Scientist: A glycine with exposed backbone sits in a loop near the end of our target, a bacterial HicA family toxin from a type II toxin-antitoxin system. We have a nanobody modelled against it.

The target: MPHQHLRTLSQLFAHPTSHNIHWRDVIHLFNTLGGTTEQTKHDHLKVKFTDREMTFPIPRGSGSTLQSDHEISAIRRFLKECGFAPSEPSA

The starting nanobody: QVQLAESGGGLVQPGGSLRLSCSASGGTFSRLILGWYRQAPGKQRELVASIIAGRRVVTNYADSVKGRFTISRDNVEKRVYLEMNNLKPEDTAVYYCNAYDGNKDYWGQGTQVTVSS

Computed backbone of the complex, before any changes:
Amino acid sequence: MPHQHLRTLSQLFAHPTSHNIHWRDVIHLFNTLGGTTEQTKHDHLKVKFTDREMTFPIPRGSGSTLQSDHEISAIRRFLKECGFAPSEPSA
Amino acid sequence: QVQLAESGGGLVQPGGSLRLSCSASGGTFSRLILGWYRQAPGKQRELVASIIAGRRVVTNYADSVKGRFTISRDNVEKRVYLEMNNLKPEDTAVYYCNAYDGNKDYWGQGTQVTVSS
């Protein structure tokens, strides 16, 4: 199947929480959403959208998966603040 | 379980336009990433366009269709659309509606689009 980076957004917000999400795909997602990414020294990823930014510690190697629910929750929170969280049902 | 049904395919002359529609039932529609893929004979299925919506709507298009095709969605009616303008013979393919809920893909049966003079 052709890969589309927006699928990673759905995976990040899926229930139950997926633990098969690769950091490489998260970086591609950020870029697809129009963010700029920069890998800083000491294995950190800086992500910037308009006037919001965050820094994530990432594992060495591009093939590493997200390791904890805390990482996923932090990414979800940041994406929600930037307006990319999937729509919630409304009354 | 998400069920998808496409409509709107057909035969059209080069330079013409078509609008594909896909209705969805089941699942939580607003949380899906929705897309259109196409497959020409002898070729692999390729992404044409995808859309996900939260407070901000995000779309993605294949380079070959940028500026000519527009994907949109209607969360109330649970439909996704593909407006295809300035159609070319190279756009001839079976077009498939796709939904992804973060775990599983769902596919329609496909609708044929033929661009021929």

How do they meet?

Colleague: That glycine is Gly83, and it hydrogen bonds to the backbone of the nanobody's CDR2. Nearby, a target helix presents Leu6, Arg7, Leu9 and Ser10. Numbering is sequential along each chain, not by an antibody scheme. Every structure, and every gain, loss or tie, is a computed estimate rather than a measurement.

Scientist: Take the nanobody with leucine in place of Arg56 in CDR2 and isoleucine in place of Asn103 in CDR3.

Colleague: It comes out behind in the prediction, with no reliable placement on the target. Arg56 ordinarily hydrogen bonds to the backbones of the target's Cys82 and Gly83 and rests against Phe84, while Asn103 only grazes Ala14 and His15. Leucine has no polar tip, though either change could be responsible.

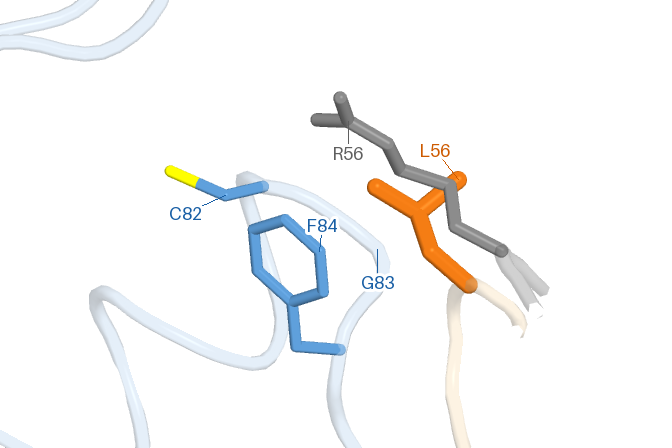
Leucine in place of Arg56, overlaid on the earlier pose near Cys82, Gly83 and Phe84, with the old side chain gray, the new one orange and target residues blue. These views use one predicted model apiece and draw its polar contacts as dashes; the discussion ignores those that don't recur across predictions.

Scientist: What about alanine in place of Gly54, in CDR2?

Colleague: That is a poorer predicted binder, and its pose is uncertain. Gly54 only brushes the target's loop from Gly83 to Ser87, so lost contacts hardly explain it. A methyl group may be awkward in this particular arrangement.

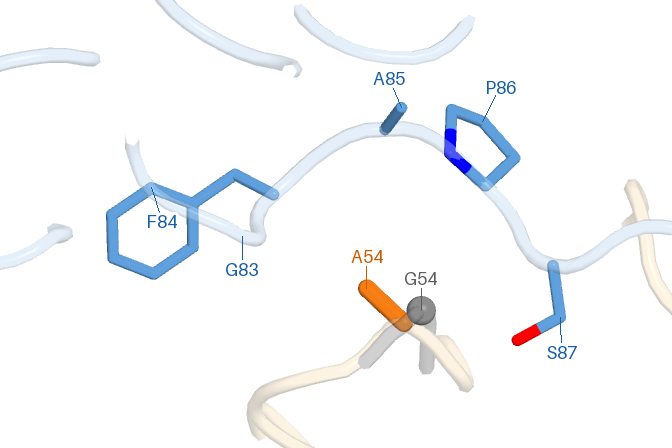
Alanine in place of Gly54, beside target residues Gly83 to Ser87.

Scientist: And arginine in place of neighboring Ala53?

Colleague: The prediction is about level, so the starting design remains the current lead. Both residues bond to the target's Ser87 through their backbone, which probably makes the side chain matter little.

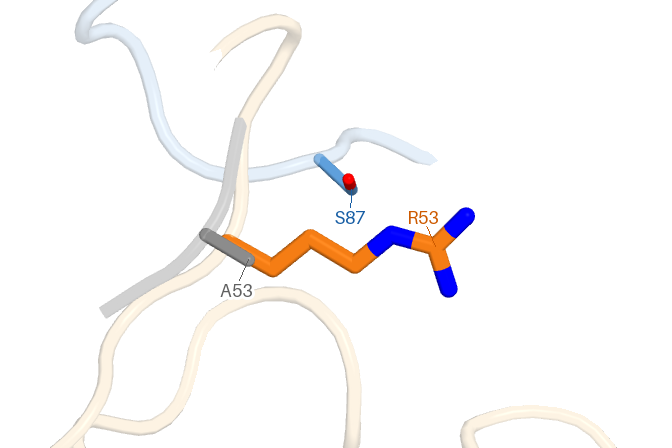
Arginine in place of Ala53, beside target Ser87.

Scientist: Suppose CDR1 has serine in place of Thr28 and leucine in place of Ile33, while CDR3 has phenylalanine in place of Asn98 and tryptophan in place of Asp105.

Colleague: The variant falls behind in the prediction and finds no dependable pose. In the current lead, Thr28 touches the target's Pro89, Ile33 touches Leu6, and Asn98 skims Arg7. Asp105 forms a salt bridge with that arginine, which tryptophan cannot do, but the four effects are inseparable.

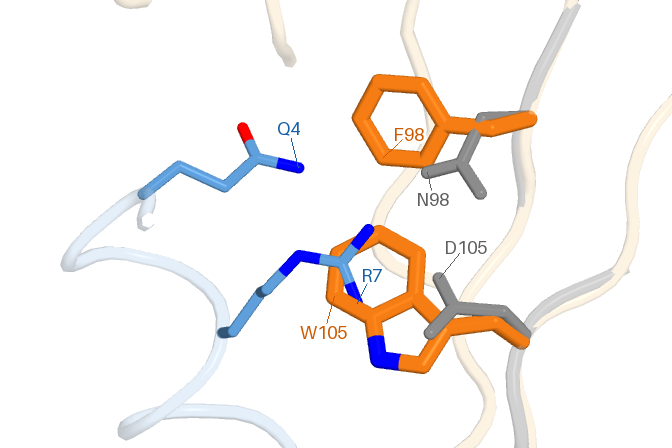
Tryptophan in place of Asp105 and phenylalanine in place of Asn98, overlaid on the earlier pose near target Gln4 and Arg7.

Scientist: How does serine in place of Arg56 fare alone?

Colleague: It is a poorer predicted binder, without a settled pose. Serine is polar, but probably too short to reach the target's Cys82 backbone while covering Phe84.

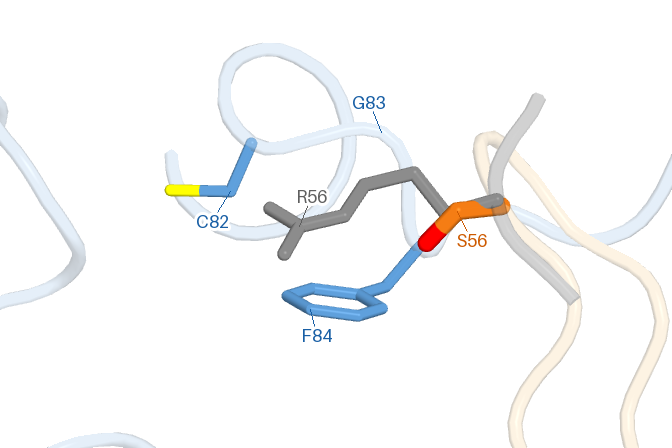
Serine in place of Arg56, overlaid on the earlier pose near target Cys82, Gly83 and Phe84.

Scientist: And lysine in place of Arg55 in CDR2, with proline in place of Asp105?

Colleague: That pair comes out behind, with no clear predicted placement. Arg55 bonds to the backbones of the target's Glu81 and Gly83. Lysine keeps its charge, whereas proline removes the acid facing Arg7 and constrains CDR3. I suspect the proline, though it isn't isolated.

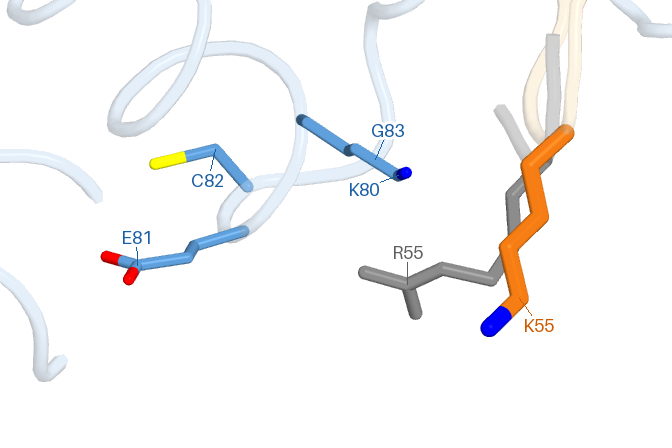
Lysine in place of Arg55, overlaid on the earlier pose near target residues Lys80 to Gly83.

Scientist: What does valine in place of Arg56 do?

Colleague: It makes a poorer predicted binder, again with an unresolved pose. With serine's result, this suggests that neither a short polar nor a short hydrophobic side chain replaces arginine's reach and hydrogen bonding along the target's loop.

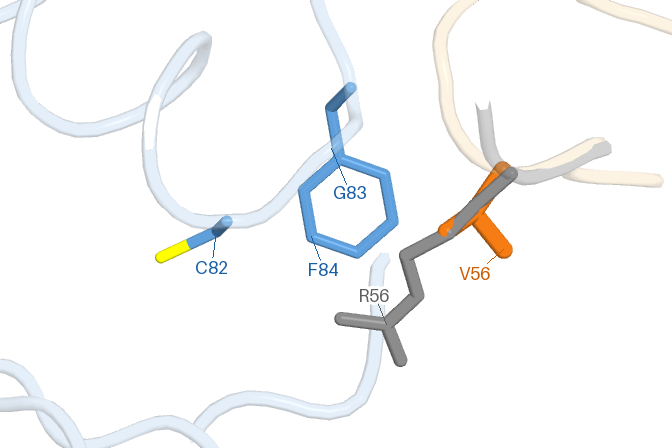
Valine in place of Arg56, overlaid on the earlier pose near target Cys82, Gly83 and Phe84.

Scientist: Consider tyrosine in place of Asn103 and glutamine in place of Asp105.

Colleague: The prediction puts it behind and cannot place it reliably. Tyrosine adds bulk at a marginal contact. Glutamine can hydrogen bond but lacks the charge to pair with the target's Arg7. Either could contribute.

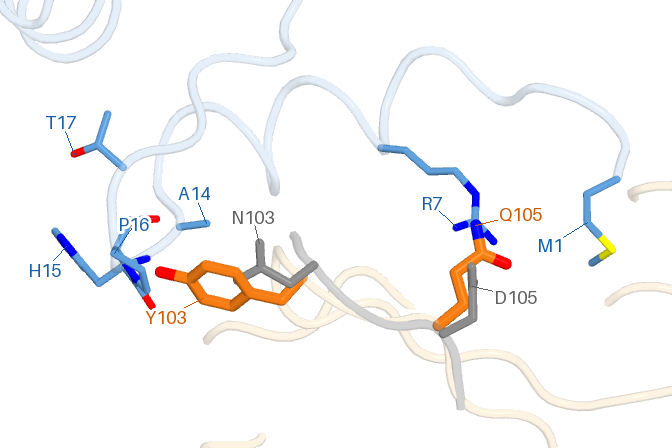
Tyrosine in place of Asn103 and glutamine in place of Asp105, overlaid on the earlier pose near target Arg7, Ala14 and His15.

Scientist: How about histidine in place of Ser30 in CDR1, proline in place of Ile52 in CDR2, glycine in place of Arg56 and aspartate in place of Asn98?

Colleague: It is a poorer predicted binder with no trustworthy pose. The changes affect Ser30's bond to the target's Ser87, Ile52's packing against Leu6 and Leu9, and Asn98's slight contact with Arg7. Losing Arg56 might suffice, given the earlier variants.

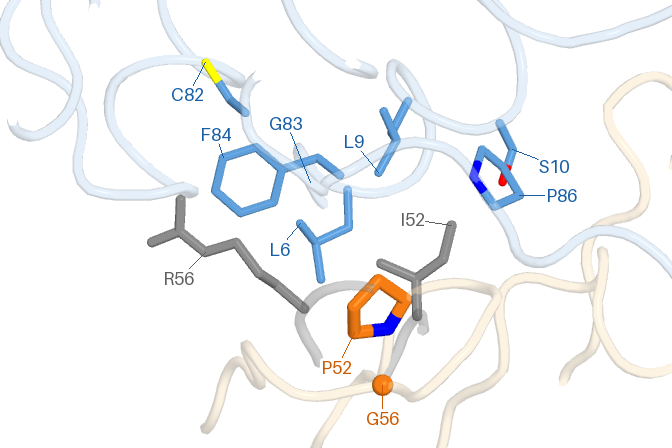
Proline in place of Ile52 and glycine in place of Arg56, overlaid on the earlier pose near target Leu6, Leu9, Gly83 and Phe84.

Scientist: And asparagine in place of Ser50 in CDR2, with glutamine in place of Asp105?

Colleague: This comes out behind in the prediction, its placement unclear. Ser50 makes only glancing contact with the target's Leu6. Every variant removing the acid opposite Arg7 has lost ground, though always alongside other changes.

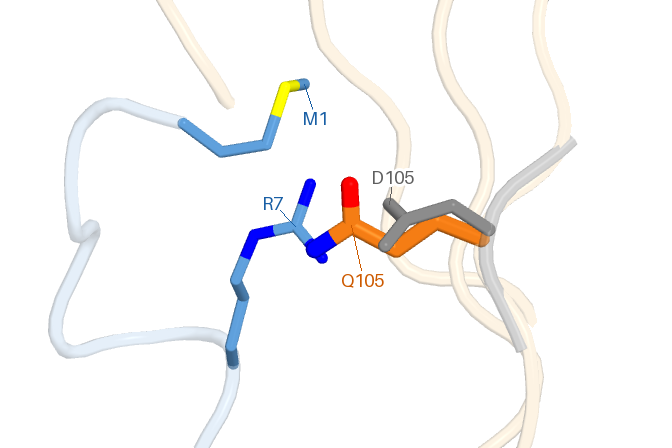
Glutamine in place of Asp105, overlaid on the earlier pose near target Met1 and Arg7.

Scientist: What of leucine in place of Arg31 in CDR1, with alanine in place of Asn103?

Colleague: They give a poorer predicted binder and an uncertain pose. Leucine cannot keep Arg31's salt bridge with the target's Glu88, but alanine changes CDR3 too, so the cause stays open.

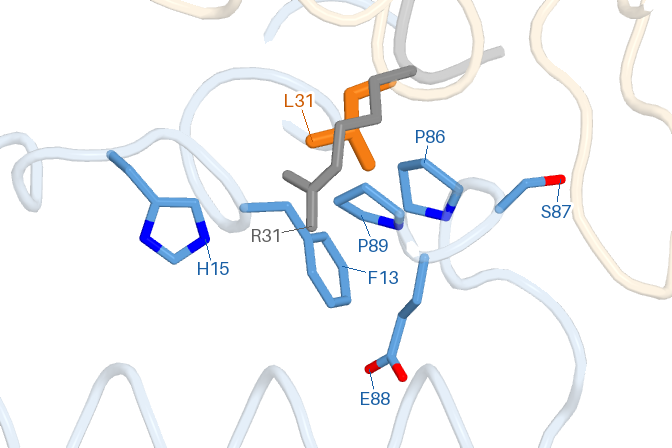
Leucine in place of Arg31, near target Phe13, His15 and Glu88.

Scientist: And phenylalanine in place of Ser50, with isoleucine in place of Asn103?

Colleague: That lands behind in the prediction, with no firm placement. Both original residues scarcely meet the target, so their contacts explain little. A ring may crowd the space beside the target's Leu6.

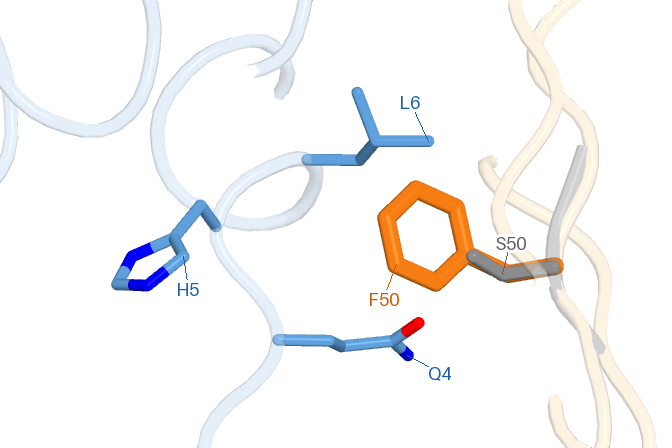
Phenylalanine in place of Ser50, overlaid on the earlier pose near target Gln4, His5 and Leu6.

Scientist: Take tyrosine in place of Ser30 and aspartate in place of Arg55.

Colleague: The prediction is roughly unchanged, and the current lead stays. Tyr30 trades a hydrogen bond for packing along the target's Pro86, Ser87 and Glu88. The nanobody's Asn75 gains contact with Pro89, while Ala53 loses its Ser87 bonds. Asp55 drops the Glu81 bond but keeps the backbone bond to Gly83, which may be why reversing the charge is tolerated.

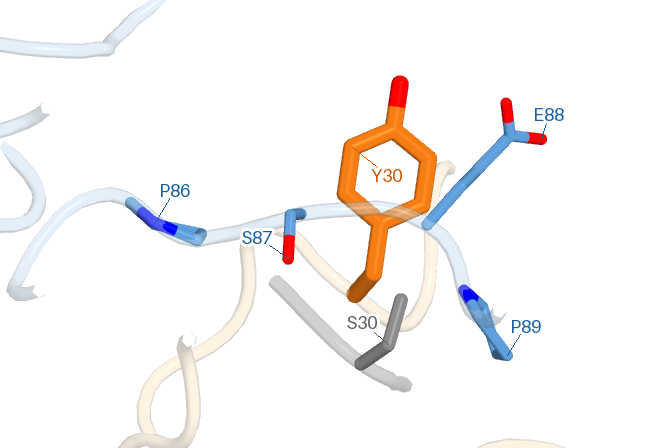
Tyrosine in place of Ser30, beside target residues Pro86 to Pro89.

Scientist: Suppose CDR1 has serine in place of Phe29, isoleucine in place of Arg31 and valine in place of Ile33, and CDR3 has methionine in place of Tyr100.

Colleague: This comes out ahead in the prediction and becomes the current lead. The pose shifts. Position 29 has no steady contact before or after, Ile31 gives up the Glu88 salt bridge, and Val33 still touches the target's Leu6. Tyr100 lay against Arg7, Ser10 and Gln11, whereas Met100 meets His3 and Arg7 and bonds to Ser10 through its backbone.

The nanobody's Leu32 now packs against Leu9, Phe13 and Pro86, while Ala53 leaves Ser87 and Val58 leaves Leu6. The new hydrophobic packing may outweigh the losses, but no single change can claim the credit.

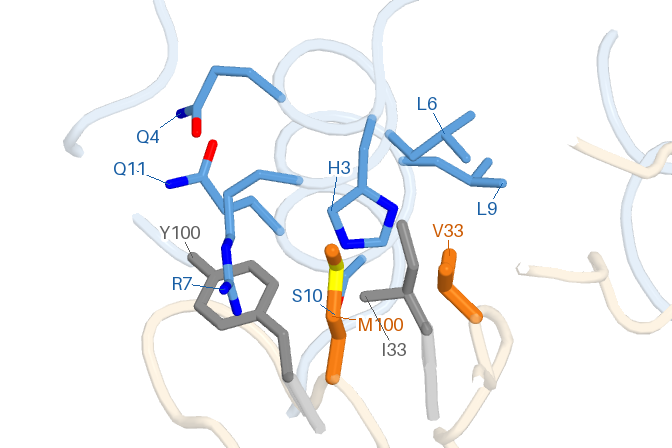
Methionine in place of Tyr100 and valine in place of Ile33, near target His3, Leu6, Arg7 and Ser10.

Scientist: On that design, what about threonine in place of Ile52 and alanine in place of Gly54?

Colleague: It is a better predicted binder, and both changes carry forward. Thr52 keeps the target's Leu6 but releases Leu9, and Ala54 sets its methyl against Phe84. The nanobody's Tyr37, Leu47 and Met100 pick up Gln4, while Leu47 leaves His3 and Arg55 loses its Glu81 bond and Gly83 packing. Since Ala54 alone fell behind earlier, the shifted pose or smaller threonine may make room for it.

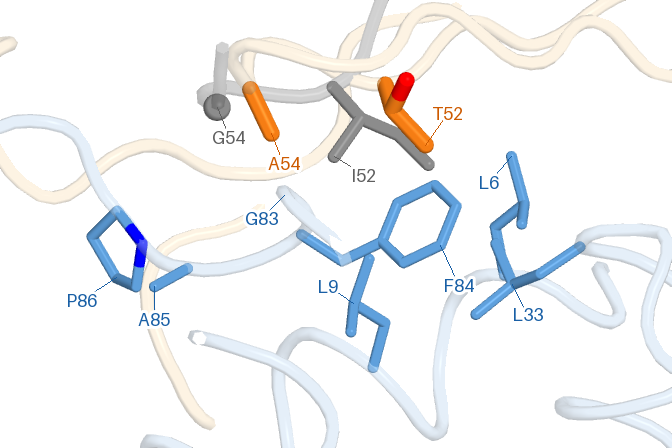
Threonine in place of Ile52 and alanine in place of Gly54, near target Leu6, Leu9 and Phe84.

Scientist: And alanine in place of Leu32, in CDR1?

Colleague: The prediction puts it ahead, making it the current lead. Leucine touched the target's Leu9, Phe13, Ala85 and Pro86, while alanine touches just Leu9 and Ser10. The nanobody's Arg55 regains its Gly83 packing, and Gly102 bonds to Ser10 through its backbone. Less bulk may let the loops settle closer to the helix.

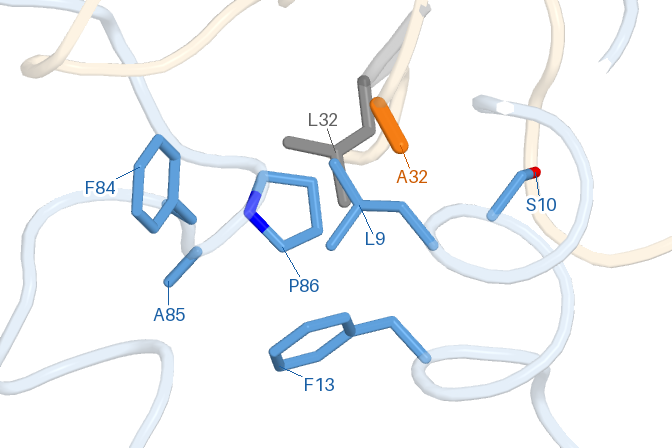
Alanine in place of Leu32, near target Leu9, Ser10, Phe13 and Pro86.

Scientist: Which design is best overall?

Colleague: That last one is a far better predicted binder than the start, though its modelled interface is only moderately confident. It carries Ser29, Ile31, Ala32, Val33, Thr52, Ala54 and Met100.

Its sequence: QVQLAESGGGLVQPGGSLRLSCSASGGTSSIAVLGWYRQAPGKQRELVASITAARRVVTNYADSVKGRFTISRDNVEKRVYLEMNNLKPEDTAVYYCNAMDGNKDYWGQGTQVTVSS

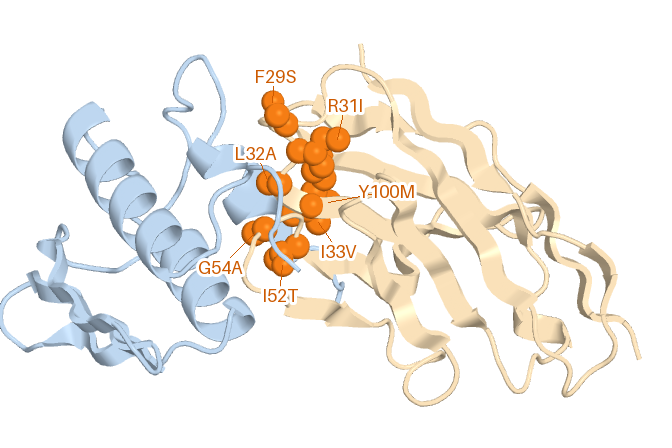
The final complex, with the target pale blue, the nanobody pale orange and side chains that differ from the start as orange spheres.

Scientist: So what does this target want from a binder?

Colleague: The predictions favor keeping nanobody Arg56, which bonds to the backbones of the target's Cys82 and Gly83, covers Phe84 and, in the final model, pairs with Asp51. Position 55 seems to contribute mainly through its backbone, while Ala54 and Val58 supply compact hydrophobic contacts with Phe84.

Against the target's helix, they favor small side chains at nanobody positions 32, 33 and 52, facing Leu6 and Leu9, with Met100 and an acidic Asp105 meeting Arg7. The early contacts with Ser87 and Glu88 appear dispensable. Avoid shortening Arg56 and, more tentatively, removing the charge at 105, enlarging Ser50 or replacing Asn103.